# Side chain by side chain: a nanobody against an ArsC family regulator

The target is an ArsC family transcriptional regulator from Bacteroidota.

Target sequence: MIVYGIKSCDTVKKSTEWLKGHKLQFEFHDYKSKGISKEKLREWTSQVSWEVLVNKKGTTWRNLDESVKNKIVDVESAVELMKEHTSLIKRPVIEDNGQIIVVGFNEKEYAEKLS

Starting nanobody (both chains are numbered sequentially): QVQLVESGGGLVQAGDSLRLSCAASGRTFSAARQGWFRQALGKEREFVAVIIGIRGKTYYTDSVKGRFTISRDNAKNTVYLQMNSLKPEDTAVYYCARRDFFIGVPYYSEGGYDYWGQGTQVTVSS

Predicted starting complex, target first:
Amino acid sequence: MIVYGIKSCDTVKKSTEWLKGHKLQFEFHDYKSKGISKEKLREWTSQVSWEVLVNKKGTTWRNLDESVKNKIVDVESAVELMKEHTSLIKRPVIEDNGQIIVVGFNEKEYAEKLS
Amino acid sequence: QVQLVESGGGLVQAGDSLRLSCAASGRTFSAARQGWFRQALGKEREFVAVIIGIRGKTYYTDSVKGRFTISRDNAKNTVYLQMNSLKPEDTAVYYCARRDFFIGVPYYSEGGYDYWGQGTQVTVSS
């Protein structure tokens, strides 16, 4: 089980604390130190809508030129954007054997999906 | 996008066993909520069993506990219902159901599922 995210993010901390408290083993993949490949992002967008993965609530999204935002209309344009700006990837993403199990943190969802 | 197909139903005598299978086409999801419901003639469809999450927790309606066992094989994208010590009151159309994404609806409610099979008849004669 792999947790993808940014270690300093409060939501990621809640997620990893929940996993530790439930004695679930995981590896952490930090977007900031390791980046992410387009191949991985394409694997994810074949499982969930790219709209589910793009973080539109942060400063990075708000600071993009409107012409760039308006070009994000399909899987490939979203993959290019997320590869270039890993802060635009929703976090955490929990993956088990290449399959996305959850995106973000919801305690009831975690209890159903992971325990 | 996901299609579920039940098999293994039939006519049996009281005390017999049957194994139902639910083969899914499309996406495999190891953390899915996957269950069985049944509908007897003239009655509402009722919950029977469910297997949930990546660790495969199971829950059963009281009338089948100890007789029925739900299991799954994620490599085959298939869920099973082993039905032992069958009784005439187990006679029903059996439906498999699945939901991949979390919803705040209980697992014993029909509204807690997105995908449904077409059903397989199980008839238990006395």
């Amino acid at each position: 089980m792999i947790v993808y995210g940014i270690k300093s993010c409060d939501t990621v901390k809640k997620s990893t604390e929940w996993l530790k408290g439930h004695k679930l083993q995981f590896e952490f993949h930090d977007y900031k130190s390791k980046g992410i490949s387009k191949e991985k992002l394409r694997e994810w967008t074949s499982q969930v809508s790219w709209e589910v993965l793009v973080n539109k609530k942060g400063t990075t999204w708000r600071n993009l030129d409107e012409s760039v935002k308006n070009k994000i209309v399909d899987v490939e344009s979203a993959v290019e954007l997320m590869k270039e700006h890993t802060s635009l990837i929703k976090r955490p993403v929990i993956e088990d054997n290449g399959q996305i199990i959850v995106v973000g943190f919801n305690e009831k969802e975690y209890a159903e999906k992971l325990s | 996008q996901v299609q579920l197909v039940e098999s293994g139903g039939g006519l049996v005598q009281a005390g017999d066993s049957l194994r139902l299978s639910c083969a899914a086409s499309g996406r495999t999801f190891s953390a899915a909520r996957q269950g069985w419901f049944r509908q007897a003639l003239g009655k509402e469809r009722e919950f029977v069993a469910v297997i949930i999450g990546i660790r495969g927790k199971t829950y059963y309606t009281d009338s089948v506990k100890g007789r029925f066992t739900i299991s799954r094989d994620n490599a085959k994208n298939t869920v099973y219902l082993q039905m032992n010590s069958l009784k005439p009151e187990d006679t029903a159309v059996y439906y498999c159901a699945r939901r991949d994404f979390f919803i705040g609806v209980p697992y014993y409610s029909e509204g807690g599922y997105d995908y449904w099979g077409q059903g397989t008849q199980v008839t238990v004669s006395s």

All structures and binding outcomes here are computed predictions, not measurements.

## 1. Phe102→Leu

Q: What does Phe102→Leu in the binder's CDR3 do to binding?

A: A steep predicted decline. Phe102 rests against Lys108, Glu109 and Glu112 on a target helix, while the leucine variant has no reliable pose. A broad ring probably covers the carbon stems of these charged residues better.

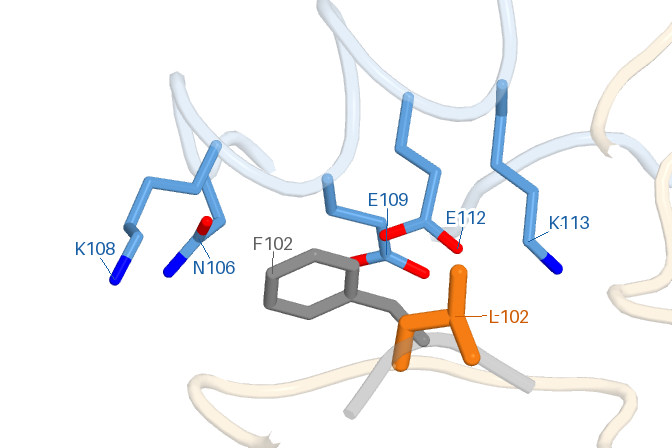
Phe102→Leu near target Lys108, Glu109 and Glu112, with the old side chain gray, the new one orange and target residues blue. In every panel, a dashed line is a polar contact in that particular model; the text follows the consensus of the predictions, so the two can differ.

## 2. Ile54→Met

Q: Which way does binding move with Ile54→Met in CDR2?

A: Downward, in the prediction. Ile54 nestles against target Ile101 and Leu114. Methionine keeps the backbone hydrogen bond to target Lys113 but trades Leu114 for Asp96, a likely poorer partner for a greasy side chain.

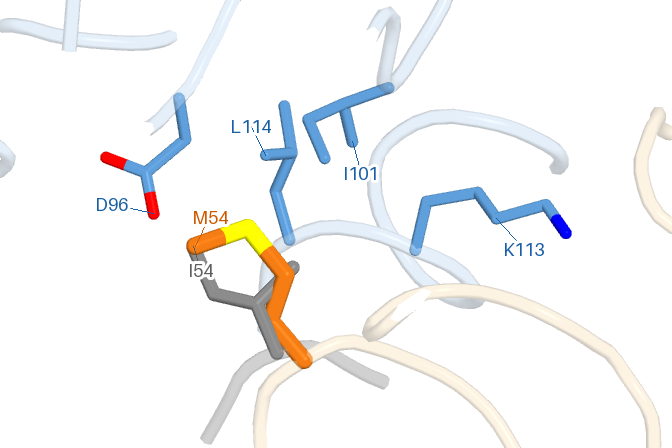
Ile54→Met with target Asp96, Ile101, Lys113 and Leu114.

## 3. Gly53→Ala

Q: Is there any benefit from Gly53→Ala in CDR2?

A: None; it is a major predicted liability. Gly53 only grazes target Glu112 and Lys113, yet alanine leaves the complex without a dependable model. The loop may lack room for a methyl group, or need a backbone shape that favors glycine.

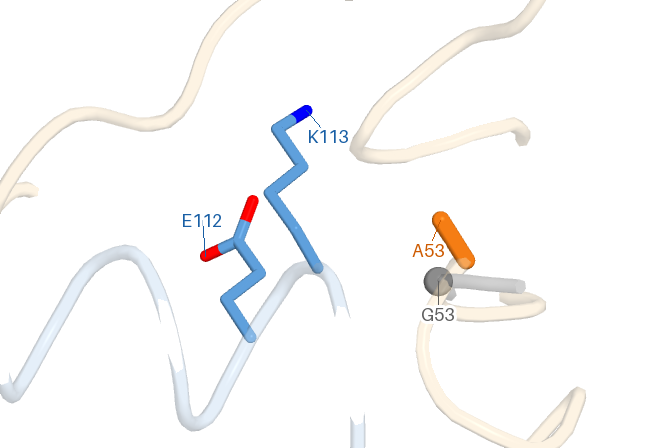
Gly53→Ala, overlaid on the earlier pose, beside target Glu112 and Lys113.

## 4. Phe101→Gly

Q: Is Phe101→Gly in CDR3 favorable or unfavorable?

A: Favorable, as modelled, and it becomes the running best. The ring only brushes target Val48 and Lys113, and glycine retains just the light touch on Lys113. Elsewhere, binder Arg55 gains target Leu24, while binder Ala31 loses its backbone hydrogen bond to Lys113 and Phe102 leaves Glu112. These contacts do not readily explain the gain; shedding an underused ring may let the loop settle.

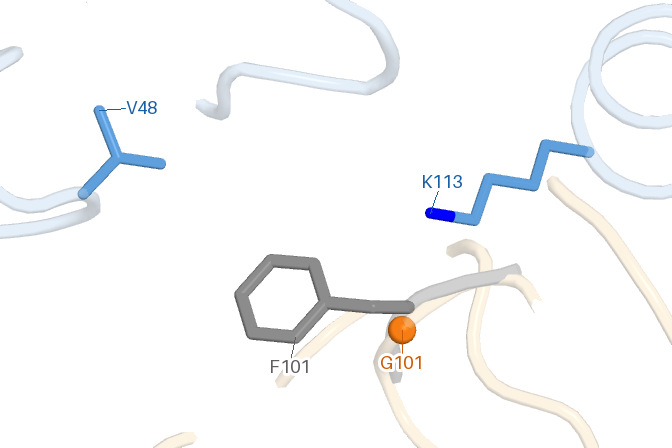
Phe101→Gly with target Val48 and Lys113.

## 5. Phe29→Asp

Q: Does Phe29→Asp in CDR1 compromise recognition of the target?

A: Yes, predicted recognition suffers badly. Phe29 lies on Gln99 and Ile101 of a target strand. Aspartate instead forms a salt bridge with target Lys113, and binder Phe102 regains Glu112, but neither appears to repay the lost ring.

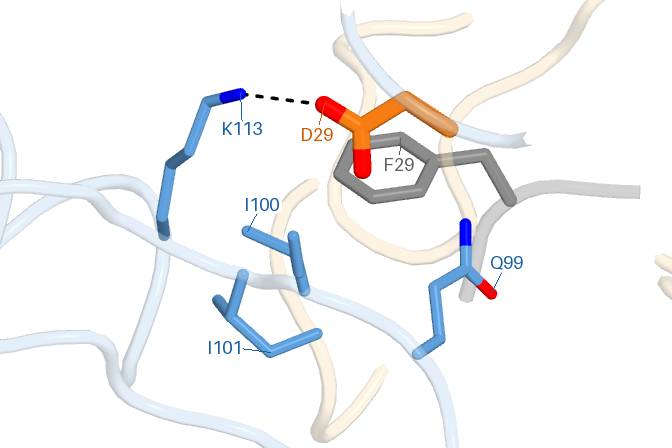
Phe29→Asp with target Gln99, Ile101 and Lys113.

## 6. Ser30→Tyr

Q: Should Ser30→Tyr in CDR1 be avoided?

A: Not necessarily; it is predicted to be neutral and is not carried forward. Serine hydrogen-bonds to target Gln99 through both backbone and side chain. Tyrosine bonds to Asp96 instead and leans on Gln99 and Ile101. Binder Phe102 regains target Glu112 while Ala31 loses Lys113, so the exchanges seem to cancel.

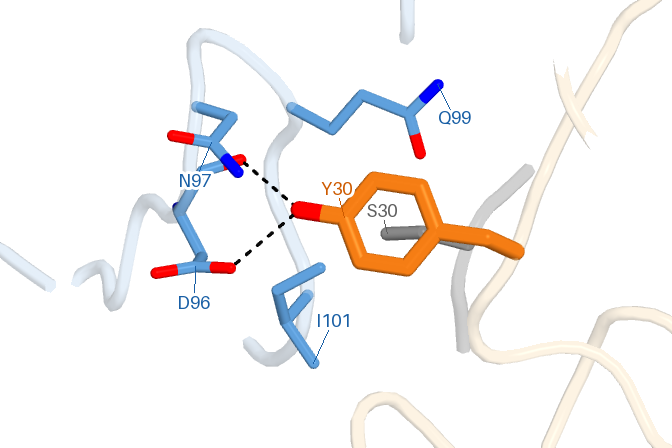
Ser30→Tyr with target Asp96, Gln99 and Ile101.

## 7. Ile52→Trp

Q: How would you sum up the effect of Ile52→Trp in CDR2?

A: A sharp computed drop. Ile52 sits against target Glu112, and with tryptophan no convincing pose emerges. The double ring is plausibly too bulky for this spot.

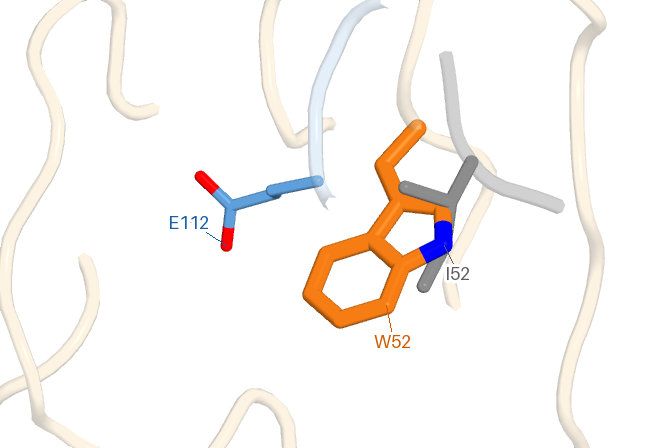
Ile52→Trp beside target Glu112.

## 8. Arg55→Tyr

Q: In which direction does Arg55→Tyr in CDR2 take binding?

A: Far downward, according to the model. Arg55 touches target Leu24 and the C-terminal Ser115, whereas the tyrosine variant cannot be placed with confidence. A flexible, positive side chain may suit the chain's end better than a rigid, neutral ring.

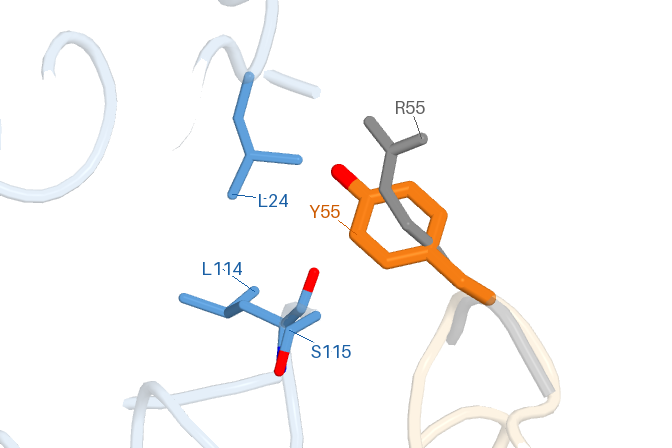
Arg55→Tyr, overlaid on the earlier pose, with target Leu24, Leu114 and Ser115.

## 9. Phe29→Tyr

Q: Does binding gain anything from Phe29→Tyr in CDR1?

A: No predicted benefit and no harm, so Phe29 stays. Packing on target Gln99 and Ile101 gives way to hydrogen bonds with Lys113 and the backbone of Ile100 and Ile101. Tyrosine keeps the ring, and its new bonds apparently offset the lost packing.

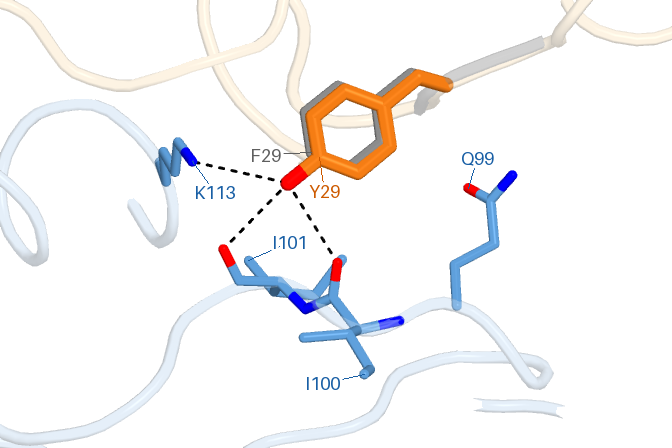
Phe29→Tyr with target Gln99, Ile100, Ile101 and Lys113.

## 10. Arg55→Lys

Q: Does Arg55→Lys in CDR2 help or hurt?

A: It helps predicted binding, and joins Gly101 in the running best. Lysine keeps the contact with target Ser115 and drops Leu24, so contacts alone do not account for the gain. It preserves the charge and flexibility that tyrosine removes, and its slimmer tip may fit more easily.

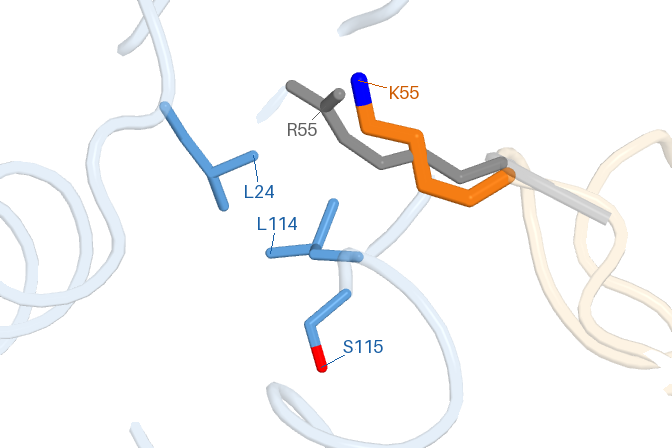
Arg55→Lys with target Leu24, Leu114 and Ser115.

## 11. Gly104→Glu

Q: Does Gly104→Glu in CDR3 impair recognition?

A: No, modelled recognition improves, and the running best takes on Glu104. Glycine makes no lasting contact with the target, while glutamate reaches Lys108 on the helix and forms a salt bridge. That likely helps because it adds a charge pair without giving up an existing contact.

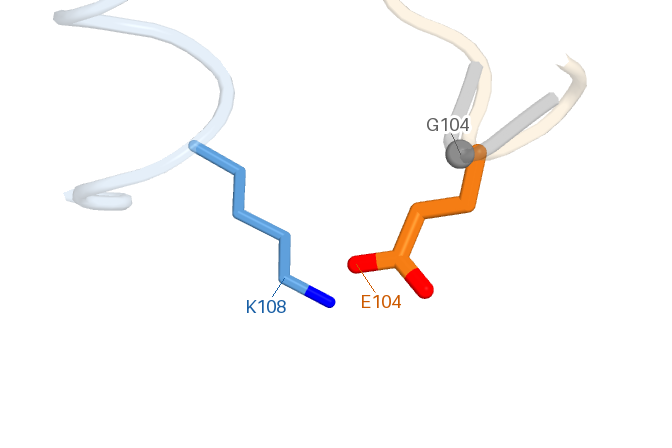
Gly104→Glu with target Lys108.

## 12. Phe29→Leu

Q: Is Phe29→Leu in CDR1 one to avoid?

A: Yes, predicted binding falls. In the running best, Phe29 rests on target Ile101, but leucine merely skims Gln99. Being hydrophobic seems insufficient here without the reach of a ring.

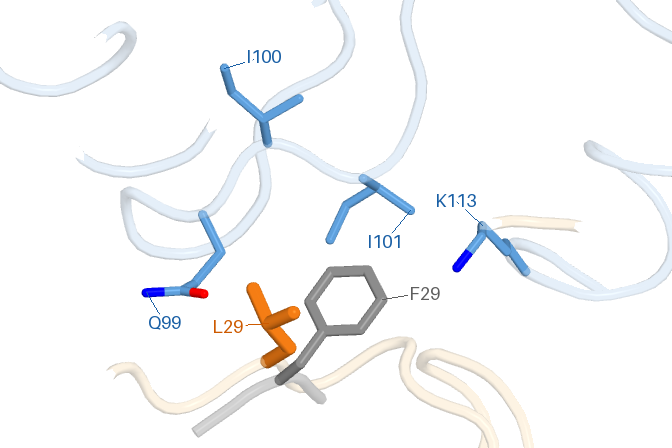
Phe29→Leu with target Gln99, Ile100, Ile101 and Lys113.

## 13. Phe29→Asp

Q: Briefly, what does Phe29→Asp do in CDR1 now that the binder carries Lys55 and Glu104?

A: A predicted decline, though a milder one than before. This time aspartate hydrogen-bonds to target Gln99, and the ring's contact with Ile101 is again lost. Neither of aspartate's polar partners seems to compensate.

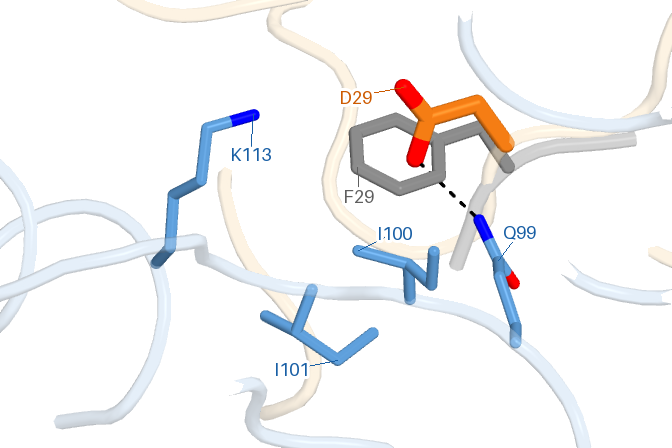
Phe29→Asp with target Gln99, Ile100, Ile101 and Lys113.

## 14. Arg33→Asn

Q: Where does binding go with Arg33→Asn in CDR1?

A: Steeply downward, as computed. Arg33 forms a salt bridge with target Glu112. The short, neutral asparagine finds no consistent partner and the binder adopts a different pose, suggesting that this bridge helps anchor the complex.

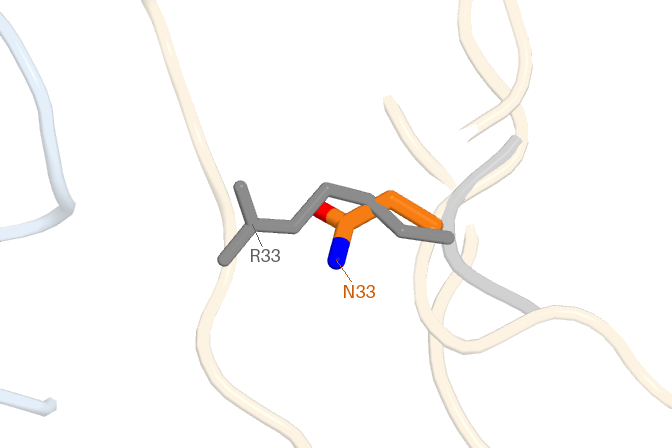
Arg33→Asn, with the old binder overlaid on the new pose and no target residue near enough to draw.

## 15. Ile54→Tyr

Q: Does Ile54→Tyr in CDR2 offer any advantage?

A: No, it carries a heavy predicted cost. Tyrosine keeps target Ile101 and the backbone bond to Lys113, and adds packing and a hydrogen bond with Asp96. Like methionine, though, it loses Leu114, which suggests that isoleucine's compact fit matters more than extra reach.

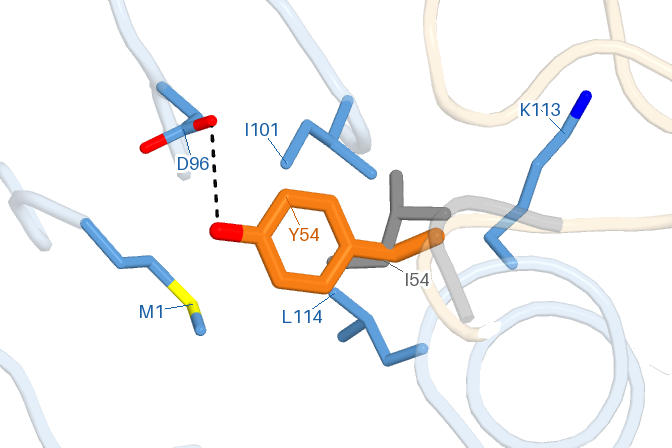
Ile54→Tyr with target Asp96, Ile101, Lys113 and Leu114.

## What this target wants

The best design combines Phe101→Gly, Arg55→Lys and Gly104→Glu. Its interface is modelled with confidence, and its predicted binding is far better than that of the starting nanobody.

Final sequence: QVQLVESGGGLVQAGDSLRLSCAASGRTFSAARQGWFRQALGKEREFVAVIIGIKGKTYYTDSVKGRFTISRDNAKNTVYLQMNSLKPEDTAVYYCARRDGFIEVPYYSEGGYDYWGQGTQVTVSS

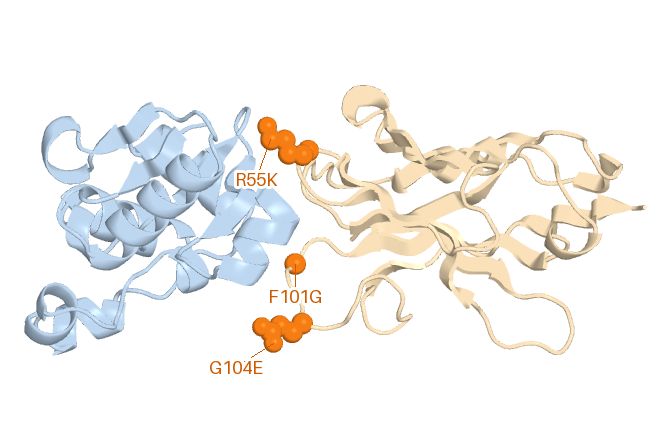
The final complex, with the target pale blue, the binder pale orange and the changed side chains as orange spheres.

Along the target's helix, the predictions favor complementary charges and a ring: binder Arg33 paired with Glu112, Glu104 paired with Lys108, and Phe102 lying across Lys108 and Glu109. The backbones of binder Ile54 and Asp100 hydrogen-bond to target Lys113.

Around target Ile101, they favor an aromatic residue at binder position 29, either phenylalanine or tyrosine, and a compact Ile54 that also touches target Leu114. Binder Thr28 and Ser30 hydrogen-bond to target Gln99, though position 30 tolerates tyrosine. At target Ser115, binder Lys55 does better than arginine and sits alongside Lys57. Glycine is preferred at binder positions 53 and 101.

The predictions argue against added bulk at binder positions 52 to 54, tyrosine at 55, removing the rings at 29 or 102, and giving up Arg33. A new hydrogen bond or salt bridge looks most useful when it leaves the existing packing intact.